Student: The target is a DUF4189 domain-containing protein from Xanthomonas, possibly just one domain of it, and the site consists mostly of loops and strands.

Target sequence: MKEISMNVKIIIFFLTLMSTFSATAEQGCPPGQYPIGGQGVAACAPIPQGGSGQQDPRPIGKWIRTWGAVAHDPQNGILGVSLGKLSKREAEKDALNKCLEGGGADCKAWESYQNQCAAIAGPQKDGRDVPGAPYFARGPSLEDVQNTAKVGCASASGLTCAVLYSACSEPIFKSY

Starting 75-residue minibinder: QSPYVSEEDLELAFEMLKMGVSSMSPRSREELAAYLRHLIREEPERVRIEGDELVIGGRRIRLEESFLEEVRRPQ

The predicted pose of the binder on its target:
Amino acid sequence: MKEISMNVKIIIFFLTLMSTFSATAEQGCPPGQYPIGGQGVAACAPIPQGGSGQQDPRPIGKWIRTWGAVAHDPQNGILGVSLGKLSKREAEKDALNKCLEGGGADCKAWESYQNQCAAIAGPQKDGRDVPGAPYFARGPSLEDVQNTAKVGCASASGLTCAVLYSACSEPIFKSY
Amino acid sequence: QSPYVSEEDLELAFEMLKMGVSSMSPRSREELAAYLRHLIREEPERVRIEGDELVIGGRRIRLEESFLEEVRRPQ
């Protein structure tokens, strides 16, 4: 009884040690998507794949405007983001779903934007993101909205701020 | 003869260029370059390159030479 009990404890100990191998949480997204945003932002965005799909240039088509959206749970500091949707409602729904999937409990639609760029900035301390109200900016240029978001965040918080998320709601091309 | 391209279509292309070509995906950049190349050939009064600027729908925008070379590329 004692020898069997000792061997079982050793085996359980080894099994326990092996089960402590944690997979490193990857920032990876499914194929065809890429991560967008910083700490506390739960999002993947589709890599745009518009166009003719043909090998040669094709007769003209048209560009279709897309929507992006942001949902926020301010109590848990979770942002959900959406990009590349054909309607405002679809973008908001996707952003809410992303916020909930990221661990938000009280997610609400916060901002939406069409055919323009957006950025969200949040406060930092000692080079780390810290809790605090995020600041949203939208506009025609990615660089300008990133700067506007950082400046507005710093003015509101009194801290240095960093961009947590930025994107442009690129149109998609539809061939005739 | 009304082309496929409305003023609203040209305005949208201009808005895309204002977002910044460097912020586009490689596929969207390539598609936009091909689109502009087609318009320059078919609608030269409305879309053309003048030096380092694109003229489109009565608007002007300075573009990076690497992108203008893509627009000029024969296809």

How do they meet?

Tutor: Every structure and binding outcome here is computed rather than measured. The binder's first helix lies against target W63, R65, P171 and a patch around C117. Its second helix reaches target I60, W63, E170 and F173.

Student: The first trial makes binder replacements K18Q and M19D in helix 1. K18 grazes target P140 and S141, while M19 rests against target N115, Q116, C117 and C168. Is this variant expected to bind less well than the start?

Tutor: Yes, it is predicted to bind much less well, with no reliable placement of the binder. Burying a charge where methionine sat is probably costly, though K18Q may contribute.

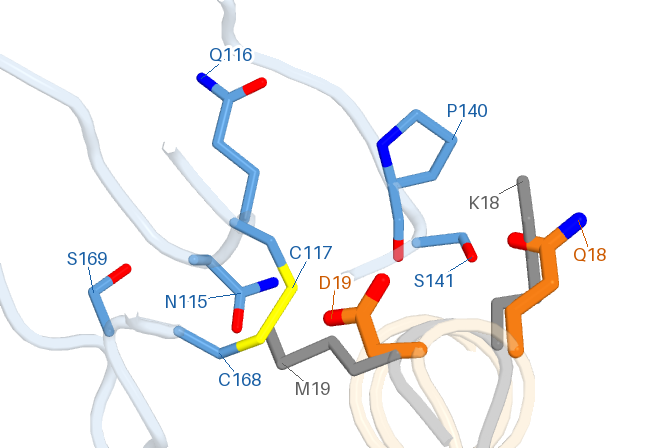
Binder M19D and K18Q overlaid on the earlier pose, with old side chains gray, new ones orange, and target residues including N115, C117 and P140 blue. In every panel, a dashed line is a polar contact in that particular model; the text counts only contacts that most of the models share.

Student: Back on the starting design, M19F changes that methionine, and L32A changes a helix 2 leucine touching target W63. Is predicted binding up, down, or flat?

Tutor: Sharply down, and no convincing complex forms. A rigid ring may not fit where methionine bends, and alanine may leave the tryptophan poorly covered.

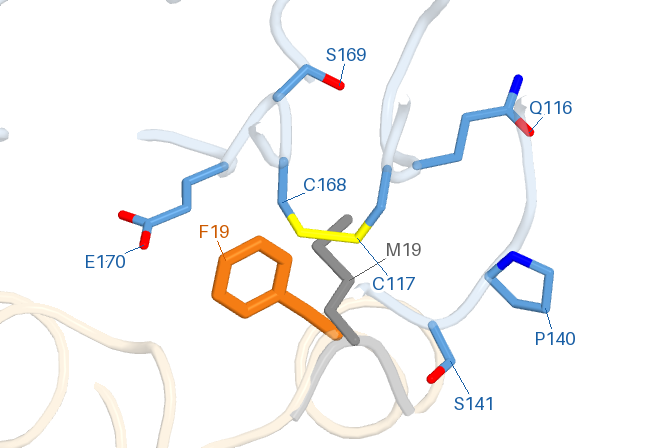
Binder M19F overlaid on the earlier pose, near target Q116, C117 and C168.

Student: S28D and L32D alter helix 2, where S28 hydrogen-bonds to target E170 and L32 meets target W63. Is this variant expected to bind worse?

Tutor: Yes, far worse, with its position uncertain. Aspartates would plausibly repel the target's glutamate and suit its aromatic ring poorly. The starting design stays.

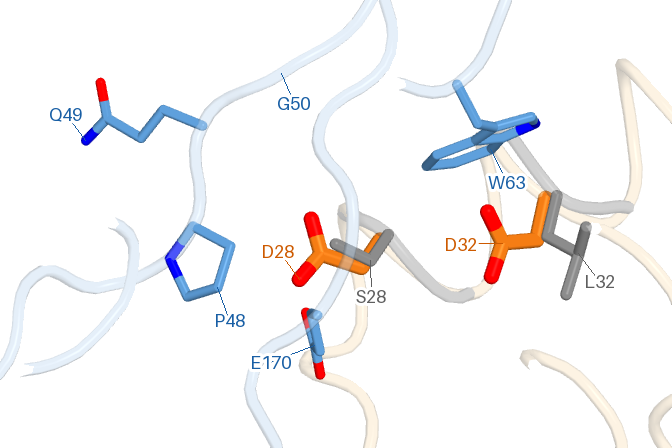
Binder S28D and L32D overlaid on the earlier pose, near target W63 and E170.

Student: K18I replaces the lysine near target P140, alongside E31Q in helix 2. E31 touches target G50, W63 and F173 and hydrogen-bonds to the G51 backbone. Would this be expected to bind less well?

Tutor: No, it is expected to bind better, and both replacements carry forward. I18 sits against target P140, while Q31 keeps W63 and F173. Isoleucine probably suits the nonpolar proline ring, but either change could be responsible.

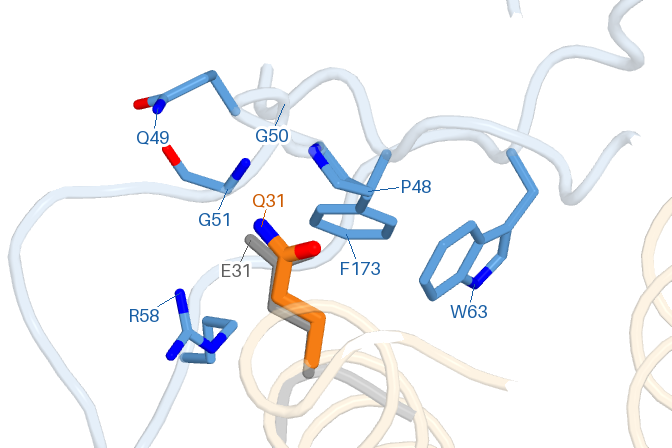
Binder E31Q beside target G50, G51, W63 and F173.

Student: Next come S23D, Y35L and R73Y. Loop residue S23 skims target L142, C168 and E170, Y35 in helix 2 contacts target W63 and F173, and loop residue R73 has no lasting contact. Is the prediction up, down, or flat?

Tutor: Far down from the best design so far. The binder shifts, with D23 meeting target L142 and M19 reaching E170, but L35 keeps only W63. Losing a ring that spans both target aromatics may outweigh the gains.

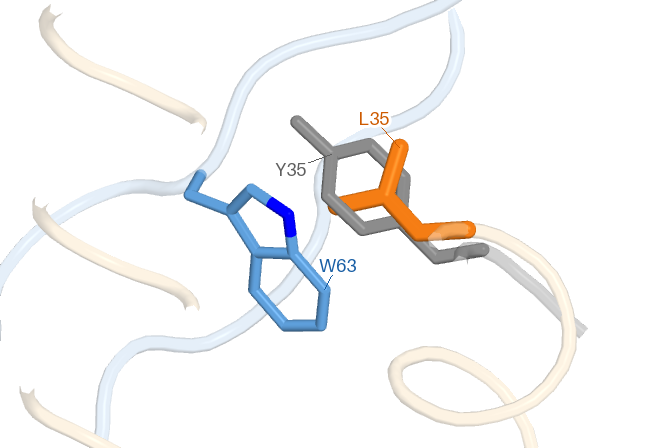
Binder Y35L beside target W63, with the old binder overlaid on the new pose.

Student: M19Y changes the methionine on target N115, Q116 and C117, and R37V a helix 2 residue without steady target contact. Is binding predicted to be worse?

Tutor: Yes, worse. Y19 lies against target Q116 and P140, the binder moves, and its E15 loses a hydrogen bond to target N115. Tyrosine may be too bulky for methionine's niche.

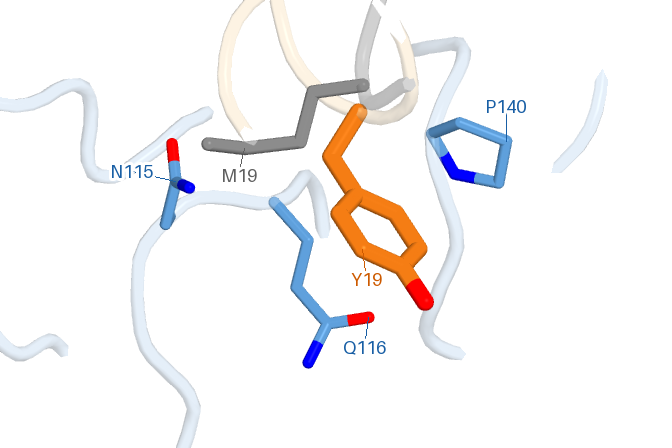
Binder M19Y near target N115, Q116 and P140, with the old binder overlaid on the new pose.

Student: Consider P3F, E15V and L32M. Loop residue P3 has no regular partner, E15 in helix 1 forms a salt bridge with target R65 and a hydrogen bond with N115, and L32 touches target W63. Would this be expected to bind less well than the best design so far?

Tutor: Yes, predicted binding is far weaker. V15 and M32 still touch target N115 and W63 respectively, but the binder shifts: M19 leaves target N115, and S25 loses its hydrogen bonds to target E170. Valine's inability to make side-chain hydrogen bonds is one possible cause.

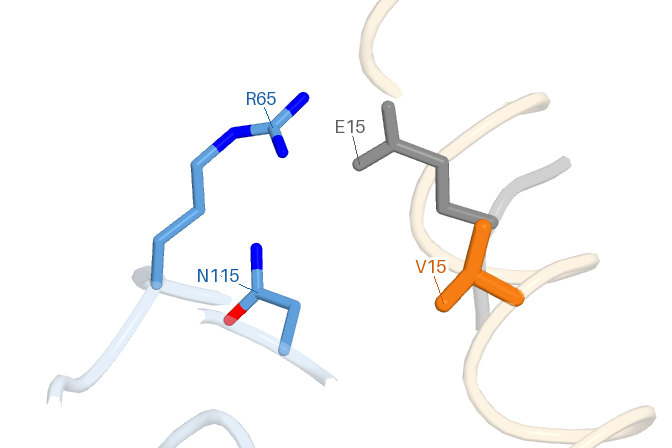
Binder E15V beside target R65 and N115.

Student: R27Y and L39F are in helix 2. R27 brushes target P48, and L39 makes no consistent target contact. Does modelled binding go up, down, or stay flat?

Tutor: Steeply down, without a dependable pose. Such sparse contacts don't explain the loss.

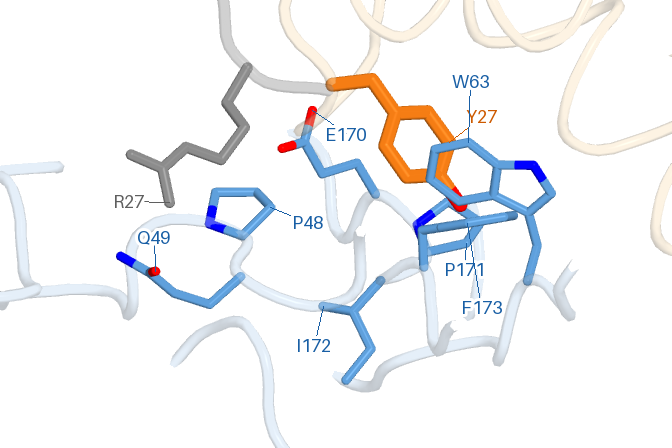
Binder R27Y overlaid on the earlier pose, near target P48, Q49 and F173.

Student: S28D returns with L32V, changing the serine bonded to target E170 and the leucine on target W63. Is this expected to bind worse?

Tutor: Yes, much worse, and the binder cannot be placed reliably. Repulsion from target E170 would fit both S28D trials, though each also changes binder position 32.

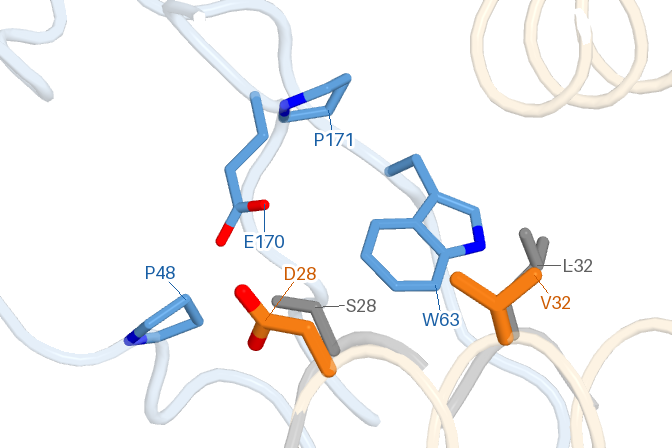
Binder S28D and L32V overlaid on the earlier pose, near target W63, E170 and P171.

Student: Q31L replaces the glutamine on target W63 and F173, and R73S the unengaged loop arginine. Is this variant expected to bind less well?

Tutor: No, comparable binding is predicted, and neither is kept. L31 touches the same rings, and a shift brings M19 against target E170. Binder position 31 apparently doesn't need its amide.

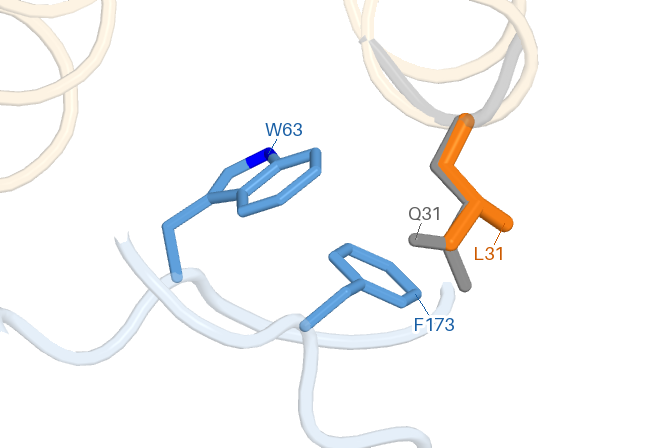
Binder Q31L beside target W63 and F173, with the old binder overlaid on the new pose.

Student: E30A, Q31D and L32I are neighbours in helix 2. E30 lacks a steady target partner, Q31 touches target W63 and F173, and L32 touches W63. Up, down, or flat for predicted binding?

Tutor: Up, so all three join the best design so far. A30 remains unengaged, D31 only grazes target W63, and I32 rests on it. The binder shifts, and M19 gains contact with target E170 and a backbone-to-backbone hydrogen bond with L142. Meanwhile L12 leaves target P171, E15 loses its salt bridge, and S25 its backbone bond to target E170. The new seating may suit M19 better, but no single replacement can be credited.

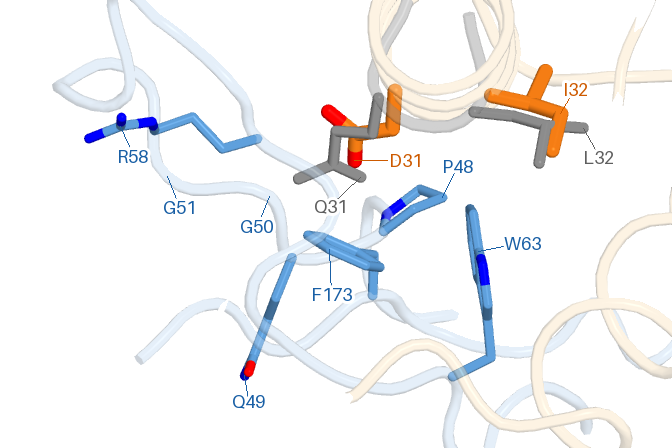
Binder Q31D and L32I beside target W63 and F173.

Student: What about M19L with S25Y? M19 now touches target N115, Q116, C117, C168 and E170, besides bonding to L142, while loop residue S25 skims target E170. Is binding predicted to worsen?

Tutor: Yes, greatly, with no trustworthy pose. Branched leucine may fit badly where a flexible, unbranched chain sat, or tyrosine may crowd the loop.

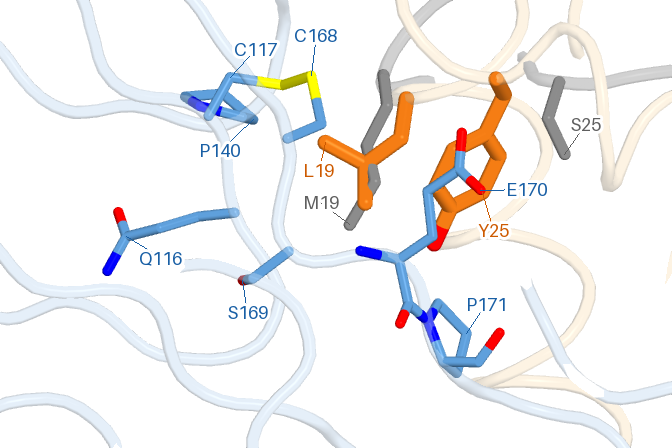
Binder M19L and S25Y overlaid on the earlier pose, near target C117, C168 and E170.

Student: L12I and E15D alter helix 1. L12 lies on target W63 and R65, and E15 hydrogen-bonds to target N115. Would this be expected to bind less well than the best design so far?

Tutor: No, it is predicted to bind better, and both are kept. I12 adds target P171, D15 retains the N115 bond, and binder S25 gains hydrogen bonds to target E170, including through backbone. Similar chemistry in a different shape may let the helix settle more snugly.

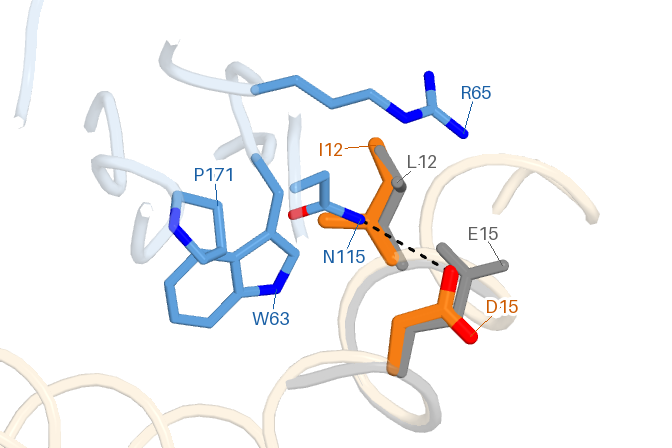
Binder L12I and E15D near target W63, R65, N115 and P171, with the old binder overlaid on the new pose.

Student: Now take D9Q, I12V and E43D. D9 in helix 1 touches target K62 and hydrogen-bonds to the W63 backbone, I12 meets target W63, R65 and P171, and loop residue E43 has no stable contact. Is the prediction up, down, or flat?

Tutor: Down. Q9 and V12 keep those partners, and Q9 also leans on target W63, but binder S25 loses its bonds to target E170. Changed side-chain lengths may subtly disturb that distant loop.

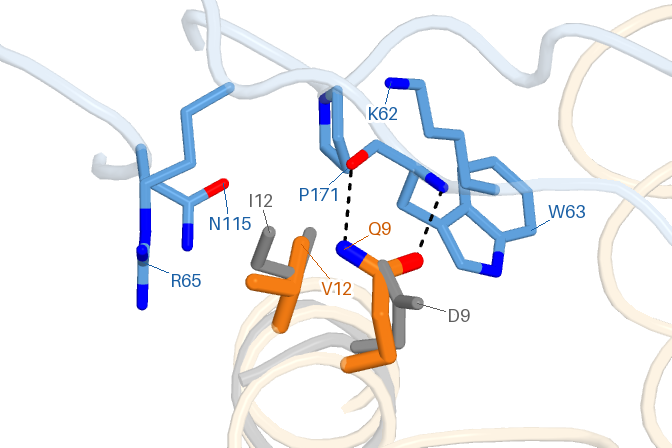
Binder I12V and D9Q near target K62, W63, R65 and P171, with the old binder overlaid on the new pose.

Student: E8L replaces a helix 1 glutamate salt-bridged to target R65, and I32A the isoleucine on target W63. Is this expected to bind worse?

Tutor: Yes, far worse. L8 hardly reaches target R65, A32 still touches W63, and binder D9 loses its hold on target K62 and W63. Both the lost charge pair and thinner coverage of the tryptophan could matter.

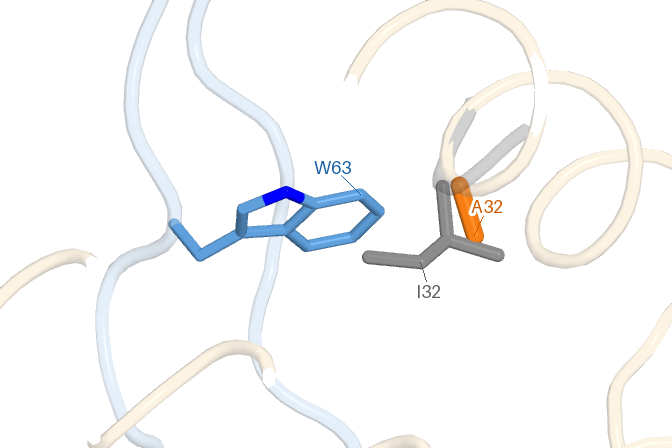
Binder I32A beside target W63, with the old binder overlaid on the new pose.

Student: D9V, D15Q and D31W replace aspartates. D9 engages target K62 and the W63 backbone, D15 bonds to target N115, and D31 now touches target F173. Is this variant expected to bind less well?

Tutor: Yes, predicted binding is much weaker, with no clear docking position. Valine cannot supply aspartate's hydrogen bond and tryptophan may be too large, but the three effects can't be separated.

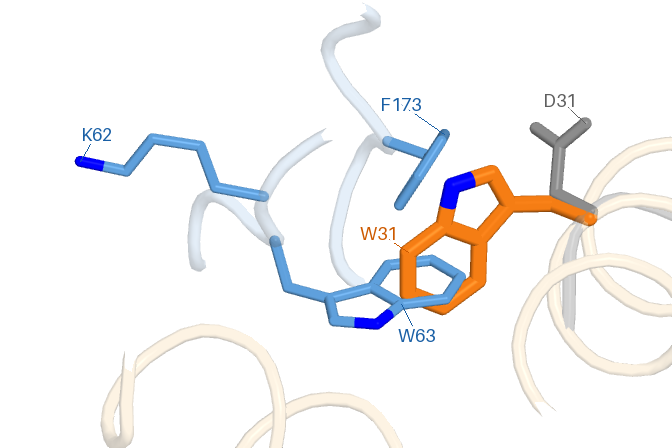
Binder D31W overlaid on the earlier pose, near target K62, W63 and F173.

Student: Which design is best overall?

Tutor: The one carrying L12I, E15D, K18I, E30A, E31D and L32I. Its interface is confidently modelled, and it is predicted to bind far better than the start.

Its sequence: QSPYVSEEDLEIAFDMLIMGVSSMSPRSRADIAAYLRHLIREEPERVRIEGDELVIGGRRIRLEESFLEEVRRPQ

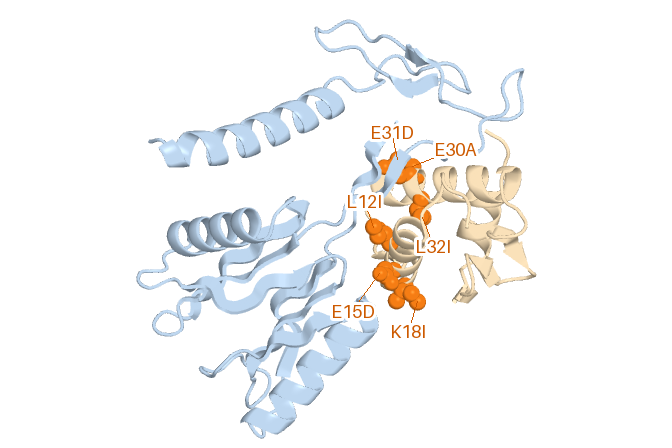
The final complex, with the target pale blue, the binder pale orange, and side chains that differ from the start as orange spheres.

Student: What does this target want from a binder?

Tutor: The predictions favor nonpolar cover for target W63, P171 and F173, supplied by binder I12, M16, I32 and Y35. They also favor flexible M19 by target C117 and C168, with I18 on target P140. Around these sit polar partners: binder E8 for target R65, D9 for the W63 backbone, D15 for N115, and small S25 and S28 for E170. Binder position 31 accepts glutamine, leucine or aspartate.

Because replacements came in groups, the warnings are tentative. On the binder, the predictions argue against replacing M19, putting an acid at 28, shrinking or charging 32, removing the ring at 35, or making 8, 9 or 15 nonpolar.